Study questions on a nanobody against the UPF0102 protein SAMN00808754_1232

A phenylalanine on a helical stretch of the target gives this site its character: it offers a flat, greasy ring to any binder, with a negatively charged glutamate close by. Beside the helix runs a strand whose backbone can pair with a binder's loop. The target is the UPF0102 protein SAMN00808754_1232, possibly only one domain of it, and the binder is a nanobody. Every structure and every outcome here is computed by a prediction model, and no experiment has checked any of it.

Target sequence: MNCGRRQKGWQGEEVAATFLKEQGYHLRERNFRCPLGEIDIVAEEGGEIVFIEVRTRSSSAFGLPQESIDFRKQNRLRRLASFYLKQRKLHGQPCRFDVVAVLLNGQGRVARIELIRGAF
Starting binder sequence: QVQLQESGGGLVQPGGSLRLSCAASGRTENPPSHSWFRQAPGKEREFVATARRISMTSFYADSVQGRFTVSRDNAKNTVYLQMNSLKPEDTAVYYCAIFLYKEQFRGFVYWGQGTQVTVSS

Backbone model:
Amino acid sequence: MNCGRRQKGWQGEEVAATFLKEQGYHLRERNFRCPLGEIDIVAEEGGEIVFIEVRTRSSSAFGLPQESIDFRKQNRLRRLASFYLKQRKLHGQPCRFDVVAVLLNGQGRVARIELIRGAF
Amino acid sequence: QVQLQESGGGLVQPGGSLRLSCAASGRTENPPSHSWFRQAPGKEREFVATARRISMTSFYADSVQGRFTVSRDNAKNTVYLQMNSLKPEDTAVYYCAIFLYKEQFRGFVYWGQGTQVTVSS
């Protein structure tokens, strides 16, 4: 069940998509699913196909957990990206991986958002 | 310090129209964009529309394209959402949000309290 499972849509993903459009990204697809897993957002920007992971953070007594996209997740995303490019006949297109970090406030609403281009 | 006030919600029949307003005050003079989101009971908040100040472009969710129109009055720091051909599926609390950029690729998001729209015969 892990492969192909779609992460539930949070207001974070909706806000991230809006933020990306405001940054000049053209969104191609959201929640792309295949047997290898799911890509949160696929977009075009600066002549590249951009695969985007949305990461949500919240406050805690010890502050936000130190979170990075671990090596296993990075490799899975690379395999997903290859599958996407082949299926959409986009072989040879330059591509990159971005992260949108979403910070929730104490009420669980998105309060801050950060785009990290070329995160891996 | 940033306050958003939505208004214009109400009960309307299918096929009817409503115009929502979102007025921003405080340190939000001339924000780069205003966005509308909505949330139906038991569902997640979803994007509806964005009015951008700088590029003068608007973006819409597929579900409202052609029926909803955003407009802005920069002098009043207010954005409007004209909703036409309303459907029962449009029933939700509508929230205004603004994005304020502190740096390139970083932003703050501020939310209003919401205004209820109910489409029912």
């Amino acid at each position: 069940m892990n492969c192909g499972r779609r992460q539930k849509g949070w207001q974070g993903e909706e806000v991230a998509a809006t933020f990306l459009k405001e940054q000049g990204y053209h969104l191609r697809e959201r929640n792309f699913r295949c047997p290898l897993g799911e890509i949160d957002i696929v977009a075009e920007e600066g002549g590249e196909i951009v695969f985007i992971e949305v990461r949500t953070r919240s406050s805690s007594a010890f502050g936000l957990p130190q979170e990075s996209i671990d090596f296993r997740k990075q490799n899975r995303l690379r395999r997903l990206a290859s599958f996407y490019l082949k299926q959409r006949k986009l072989h040879g297109q330059p591509c990159r991986f971005d992260v949108v970090a979403v910070l929730l406030n104490g009420q669980g609403r998105v309060a801050r958002i950060e785009l990290i281009r070329g995160a891996f | 310090q940033v306050q958003l006030q939505e208004s214009g919600g109400g009960l309307v029949q299918p096929g009817g129209s409503l115009r929502l307003s979102c007025a921003a005050s405080g340190r939000t003079e001339n924000p780069p964009s205003h966005s509308w989101f909505r949330q139906a009971p038991g569902k997640e908040r979803e994007f509806v529309a964005t009015a951008r100040r700088i590029s003068m472009t608007s973006f819409y969710a597929d579900s409202v394209q052609g029926r909803f129109t955003v407009s802005r009055d920069n002098a009043k720091n207010t954005v409007y959402l004209q909703m036409n051909s309303l459907k029962p599926e449009d029933t939700a609390v509508y929230y205004c949000a603004i994005f304020l950029y502190k740096e390139q690729f970083r932003g703050f998001v501020y939310w209003g309290q919401g205004t209820q729209v109910t489409v029912s015969s």

Residues are numbered sequentially along each chain, so the binder's numbers do not follow an antibody scheme. The target's key phenylalanine is Phe19 and the glutamate is Glu22. In the starting design, the binder's third loop (CDR3) covers much of the site. Its Phe99 packs against the target's Val15, Thr18, Phe19 and Glu22, and its Tyr101 packs on Phe19 and Glu22 and hydrogen-bonds to Glu22. Further along, backbone hydrogen bonds tie binder residues 105, 107 and 109 to target strand residues Leu115, Ile113 and Ala111. From the framework, Phe37 packs on Glu14 and Val15, and Trp111 on Val15 and Arg109.

Start with Arg106 in the binder's CDR3, which packs on the target's Glu114 and forms a salt bridge with it. Isoleucine keeps some bulk but has no charge. Does Arg106→Ile help or hurt? Neither: predicted binding is about the same, and the starting design remains the best design so far. Ile106 still packs on Glu114, but the salt bridge is gone, as are Tyr101's hydrogen bond to Glu22 and a backbone hydrogen bond from Phe47 to Glu14. The salt bridge probably contributes little here, though the contacts don't show what offsets the other losses.

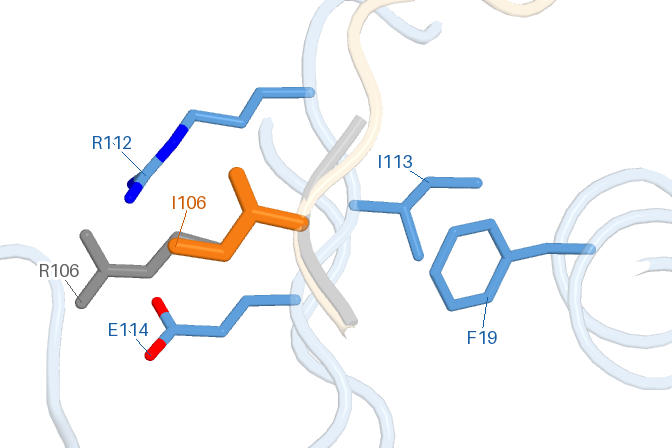
Close-up of Arg106→Ile, with the old side chain in gray, the new one in orange, and the target's Phe19, Arg112, Ile113 and Glu114 in blue. Each close-up shows one of several predicted models, with close polar atoms joined by dashes; only those that persist from model to model count as bonds in the text.

Next comes Phe99, the CDR3 ring packed against Val15, Thr18, Phe19 and Glu22 of the target. Leucine is also nonpolar, but smaller and not aromatic. Judge the Phe99→Leu mutant: does binding to the target drop? Yes, the prediction is that it drops, and the starting design stays in place. The model doesn't settle on a trustworthy placement for this mutant, so its contacts can't be read. The likely reason is that leucine fills less of the space than the phenylalanine ring does.

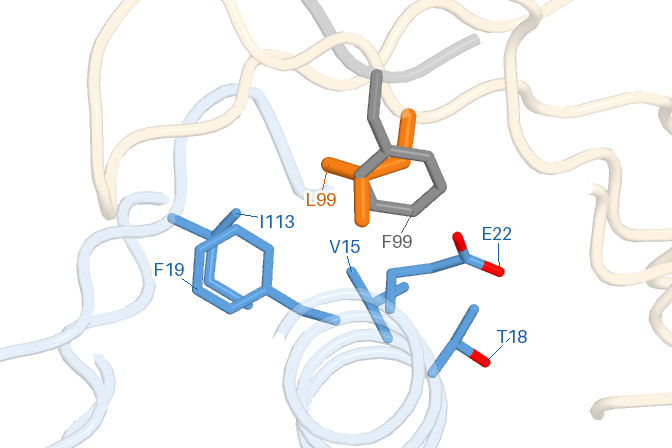
Close-up of Phe99→Leu, with the target's Val15, Thr18, Phe19, Glu22 and Ile113.

Tyr101, also in CDR3, packs on the target's Phe19 and Glu22 and hydrogen-bonds to Glu22. Arginine would bring a positive charge near that glutamate. I wonder whether you might tell me if Tyr101→Arg makes this a weaker binder of the target. Yes, a weaker binder, by prediction, so the starting design is kept. Again the modelled placement is too uncertain to read contacts from. One plausible inference is that the charge doesn't make up for losing an aromatic ring beside Phe19.

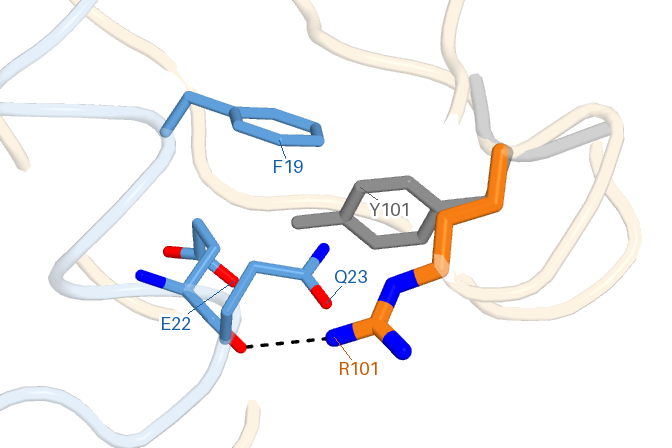
Close-up of Tyr101→Arg, with the target's Phe19, Glu22 and Gln23.

Gly107 in CDR3 has no side chain; its backbone shares a hydrogen bond with the backbone of the target's Ile113. Alanine adds a single methyl group. If you try Gly107→Ala in the binder, what outcome for binding do you anticipate? A large improvement, according to the model, and this mutant becomes the best design so far. The backbone hydrogen bond to Ile113 remains, and the binder's Phe99 now packs on Ile113 too. Alanine's small nonpolar group seems to be welcome here, although the contacts alone hardly explain so large a gain.

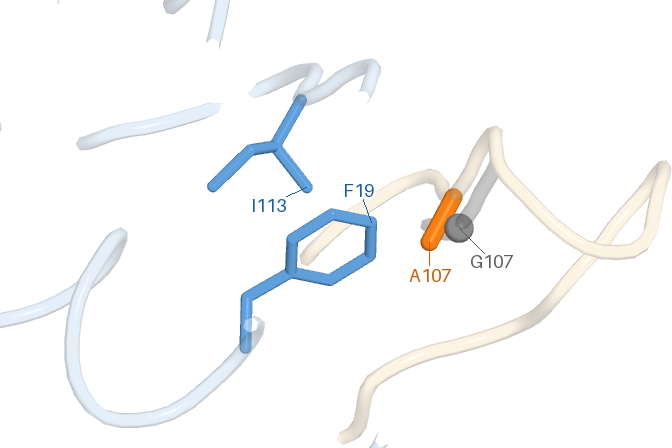
Close-up of Gly107→Ala, with the target's Phe19 and Ile113.

With Ala107 in place, Phe99 packs on Val15, Thr18, Phe19 and Ile113 of the target. Valine is nonpolar too, but much smaller. Would Phe99→Val be considered an affinity-maturing change? No, it is predicted to erode affinity, and by a large margin, so the Ala107 design stays the best. No reliable placement emerges for the mutant. Valine is probably too small to replace the ring.

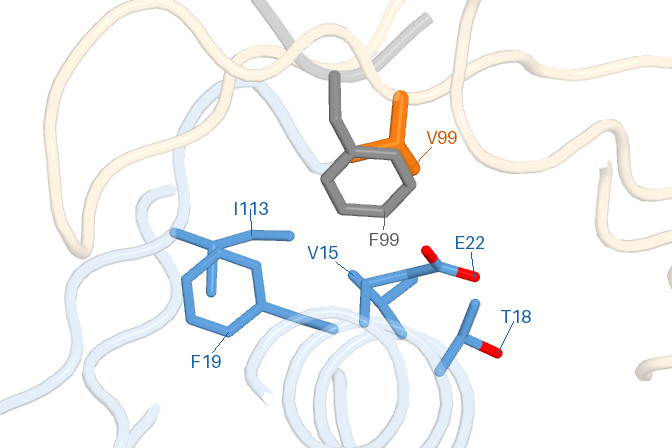
Close-up of Phe99→Val, with the target's Val15, Thr18, Phe19, Glu22 and Ile113.

Leucine at position 99 can now be asked about again, this time with Ala107 present and Phe99 touching Val15, Thr18, Phe19 and Ile113. Does Phe99→Leu help or hurt on this background? It hurts, the model predicts, and the Ala107 design is retained. This time the contacts are legible: Leu99 packs only on Phe19. Ala107 also reaches Phe19, and Arg53 gains a salt bridge with Glu22, while Tyr101 loses its hydrogen bond there. The new contacts apparently don't repay the packing lost with the larger ring.

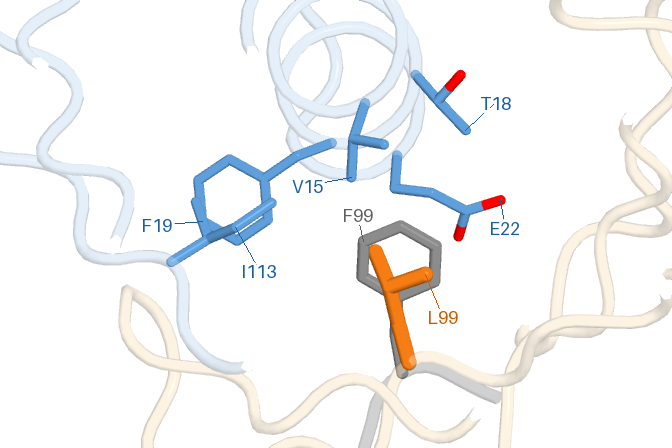
Close-up of Phe99→Leu in the Ala107 design, with the target's Val15, Thr18, Phe19, Glu22 and Ile113.

In the best design so far, Tyr101 packs on the target's Phe19 and hydrogen-bonds to Glu22. Histidine is smaller, but it is still an aromatic ring. Judge the Tyr101→His mutant: does binding to the target drop? No, it holds about steady in the prediction, and the Ala107 design is still the one carried forward. His101 packs on Phe19 but makes no hydrogen bond to Glu22. This suggests that the ring against Phe19 matters more than that hydrogen bond.

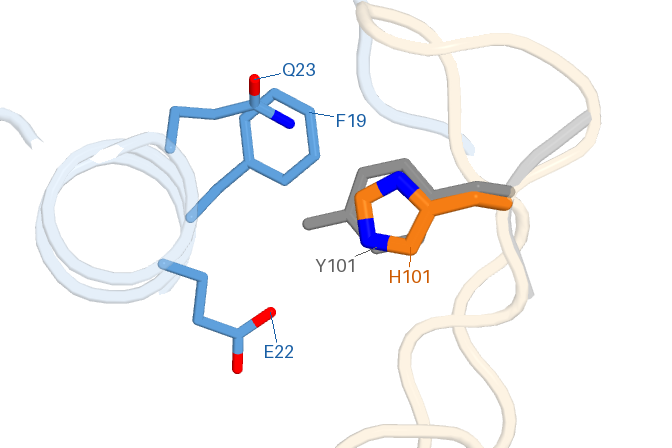
Close-up of Tyr101→His, with the target's Phe19, Glu22 and Gln23.

Back at Phe99, with its packing on Val15, Thr18, Phe19 and Ile113, consider aspartate, which is small and negatively charged. I wonder whether you might tell me if Phe99→Asp makes this a weaker binder of the target. Yes, a far weaker one, the model predicts, and the substitution is not kept. The mutant has no dependable placement. A charged group is a poor match for a largely nonpolar patch, and the nearby Glu22 carries the same negative charge.

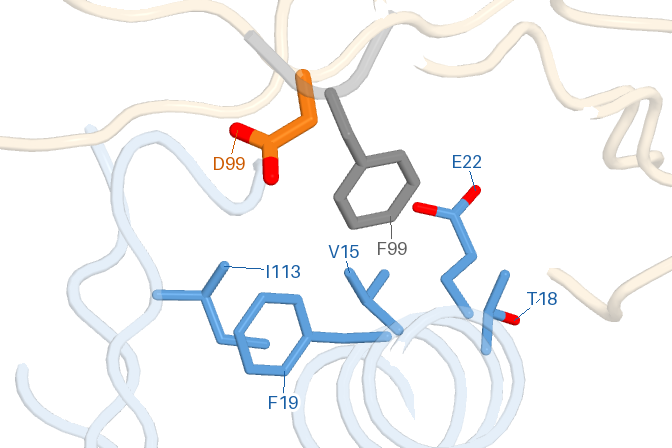
Close-up of Phe99→Asp, the mutant laid onto the earlier design's pose, with the target's Val15, Thr18, Phe19, Glu22 and Ile113.

Tyr101 still packs on Phe19 and hydrogen-bonds to Glu22. Threonine is small and polar, with no ring. If you try Tyr101→Thr in the binder, what outcome for binding do you anticipate? A decline, by prediction, so the Ala107 design stands. Thr101 makes no lasting contact with the target. Ala107 now packs on Phe19 and Glu46 on Trp10, but these don't seem to replace the missing aromatic ring.

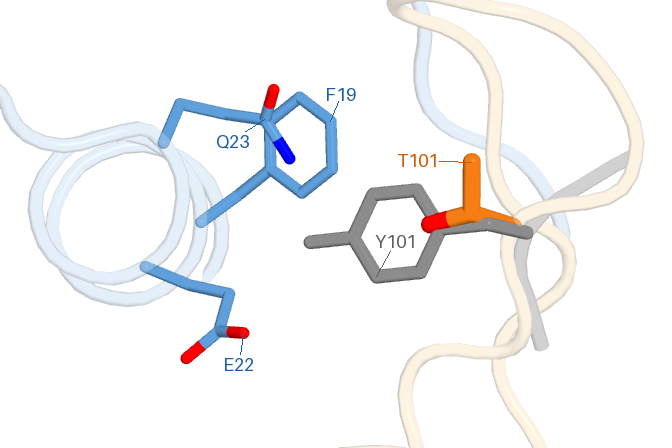
Close-up of Tyr101→Thr, with the target's Phe19, Glu22 and Gln23.

Ser33 lies in the binder's first loop (CDR1). In the best design so far it only grazes the target's Glu22. Leucine is larger and nonpolar. Would Ser33→Leu be considered an affinity-maturing change? Yes, it is predicted to mature affinity, and this mutant becomes the best design so far. Leu33 packs on Glu22. Around it, Arg52 forms a salt bridge with Glu22, Arg53 a backbone hydrogen bond to Glu22, and Phe59 packs on Thr18, while Tyr101's hydrogen bond to Glu22 disappears. The larger side chain probably fills space that serine leaves open, though the gain can't be divided among these changes.

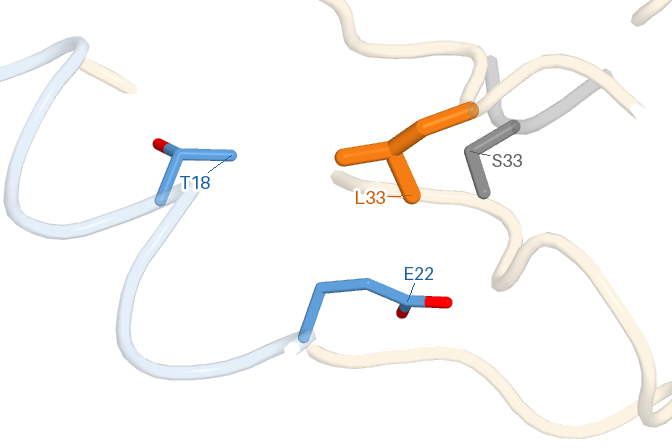
Close-up of Ser33→Leu, with the target's Thr18 and Glu22.

Ser35, also in CDR1, just brushes the target's Thr18. Phenylalanine would put a large ring there. Does Ser35→Phe help or hurt? It hurts, in the model's estimate, and the Leu33 design remains the best. Phe35 does pack on Val15 and Thr18, but Phe59 no longer packs on Thr18, and Phe47's backbone hydrogen bond to Glu14 is lost. The ring is probably too bulky for this spot and gains its contacts at its neighbors' expense.

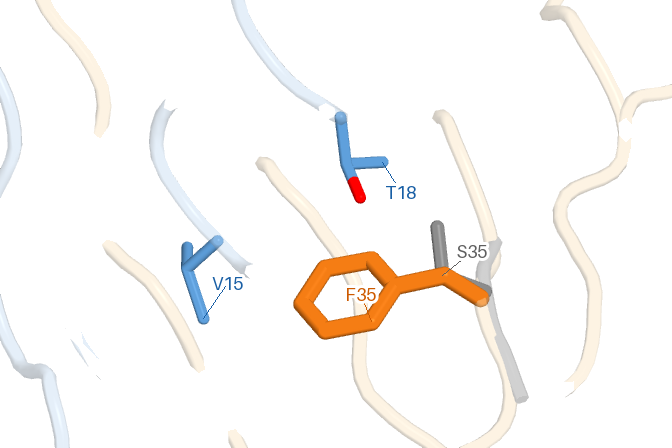
Close-up of Ser35→Phe, with the target's Val15 and Thr18.

Phe99 can also be made larger. It packs on Val15, Thr18, Phe19 and Ile113 of the target, and tryptophan is aromatic but bulkier. Judge the Phe99→Trp mutant: does binding to the target drop? Yes, sharply, according to the prediction, so the Leu33 design is kept. Trp99 touches the same four residues, yet Arg53's backbone hydrogen bond to Glu22, Phe59's packing on Thr18 and Val109's packing on Ala111 are all lost. The likely reason is size: the larger ring seems to disturb its surroundings.

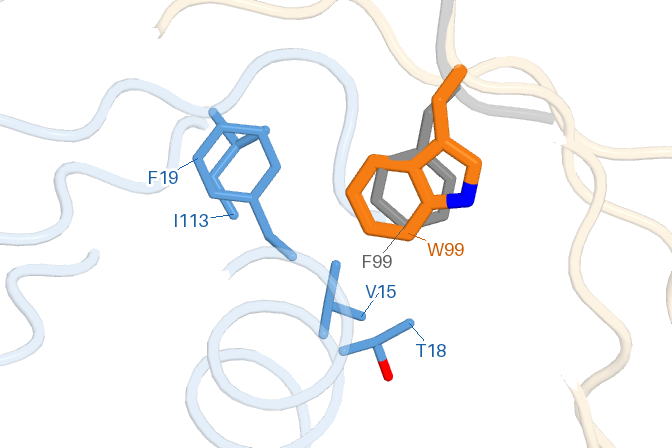
Close-up of Phe99→Trp, with the target's Val15, Thr18, Phe19 and Ile113.

Phe108 in CDR3 packs on the target's Arg112, a charged residue. Leucine is smaller but equally nonpolar. I wonder whether you might tell me if Phe108→Leu makes this a weaker binder of the target. Not weaker, just about equivalent by prediction, and the Leu33 design stays. Leu108 still packs on Arg112, while Glu44 loses its packing on Trp10. It seems that an aromatic ring isn't specifically needed at 108.

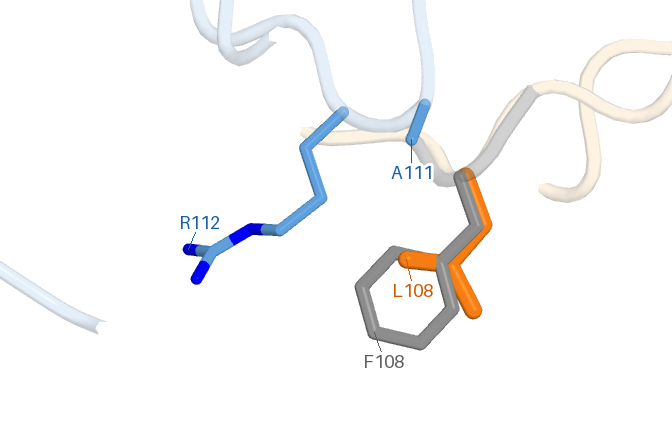
Close-up of Phe108→Leu, with the target's Ala111 and Arg112.

Serine at the same position is a bigger departure, small and polar where Phe108 is large and nonpolar and packs on Arg112. If you try Phe108→Ser in the binder, what outcome for binding do you anticipate? An improvement, the model predicts, and this mutant becomes the best design so far. Ser108 only skims Ala111 and Arg112, so added contact can't be the explanation. Perhaps a small polar side chain simply suits the neighborhood of a charged arginine better than a greasy one.

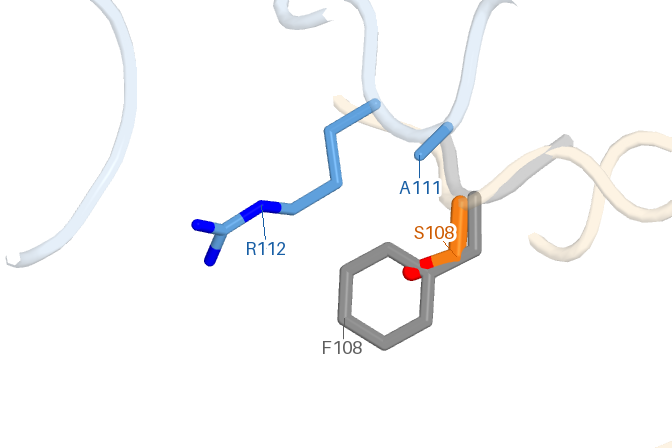
Close-up of Phe108→Ser, with the target's Ala111 and Arg112.

Phe105 in CDR3 packs on the target's Gln23, Leu115 and Arg117, and its backbone hydrogen-bonds with that of Leu115. Tyrosine keeps the ring and adds a hydroxyl group. Would Phe105→Tyr be considered an affinity-maturing change? No, predicted affinity stays about flat, and the Ser108 design is carried forward. Tyr105 keeps every one of those contacts and adds none, which fits a hydroxyl group that finds no partner on the target.

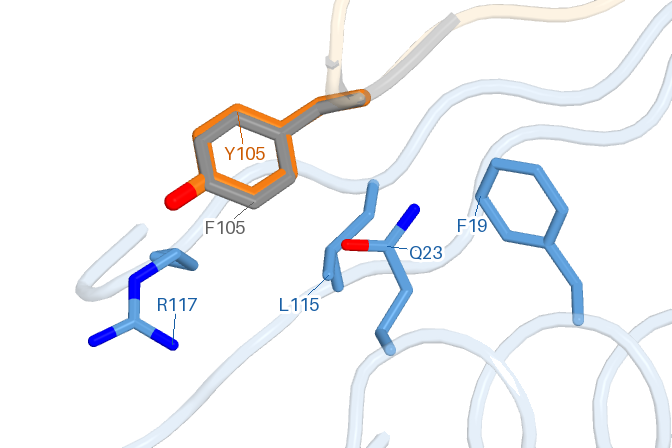
Close-up of Phe105→Tyr, with the target's Phe19, Gln23, Leu115 and Arg117.

Pro32 in CDR1 has no steady contact with the target, but Glu22 is near. Arginine is long and positively charged. Does Pro32→Arg help or hurt? It hurts badly, by prediction, and the Ser108 design stays the best. Arg32 does pack on Glu22 and form a salt bridge with it, and Arg106 regains one with Glu114. Against that, Arg53 loses its backbone hydrogen bond to Glu22, Phe59 its packing on Thr18, and Glu44 its packing on Trp10. Arg52 already offers Glu22 a positive charge, so another may add little, but the contacts don't fully explain so large a drop.

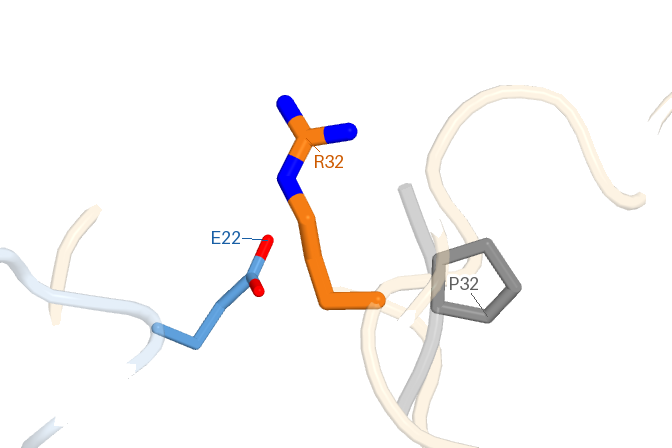
Close-up of Pro32→Arg, the old binder laid onto the new pose, with the target's Glu22.

The overall best is therefore the starting design with three substitutions, Ser33→Leu, Gly107→Ala and Phe108→Ser, and it is predicted to bind far better than the start.

Final binder sequence: QVQLQESGGGLVQPGGSLRLSCAASGRTENPPLHSWFRQAPGKEREFVATARRISMTSFYADSVQGRFTVSRDNAKNTVYLQMNSLKPEDTAVYYCAIFLYKEQFRASVYWGQGTQVTVSS

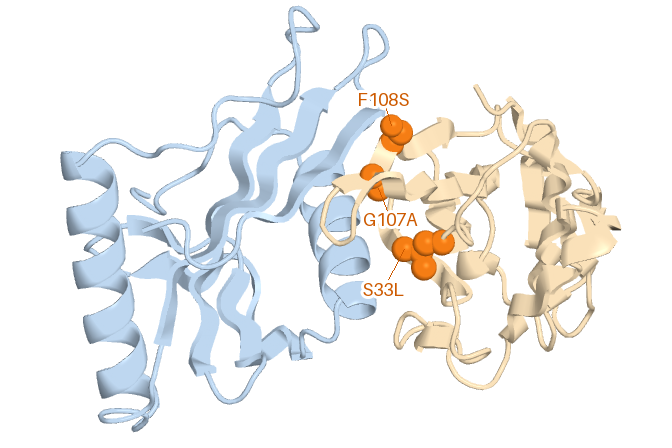
The whole final complex, with the target in pale blue, the binder in pale orange, and the side chains that differ from the start as orange spheres.

What, then, does this target want from a binder? The predictions favor an aromatic side chain of just the right size at 99, set against Val15, Phe19 and Ile113: leucine, valine, aspartate and tryptophan all do worse than phenylalanine. At 101 they favor a ring over Phe19, with tyrosine and histidine about equal and arginine and threonine worse. At 105, phenylalanine and tyrosine serve equally well. Alanine is preferred to glycine at 107, where the backbone pairs with the target strand. Near Glu22, leucine at 33 is favored, with Arg52 and Arg53 making contacts beside it. At 108, small and polar beats large and nonpolar, and at 106 the charge appears dispensable, though that was tried only in the starting design. The things to avoid are a bulky ring at 35, an arginine at 32, and the assumption that a new contact or salt bridge must pay for the neighbors it disturbs.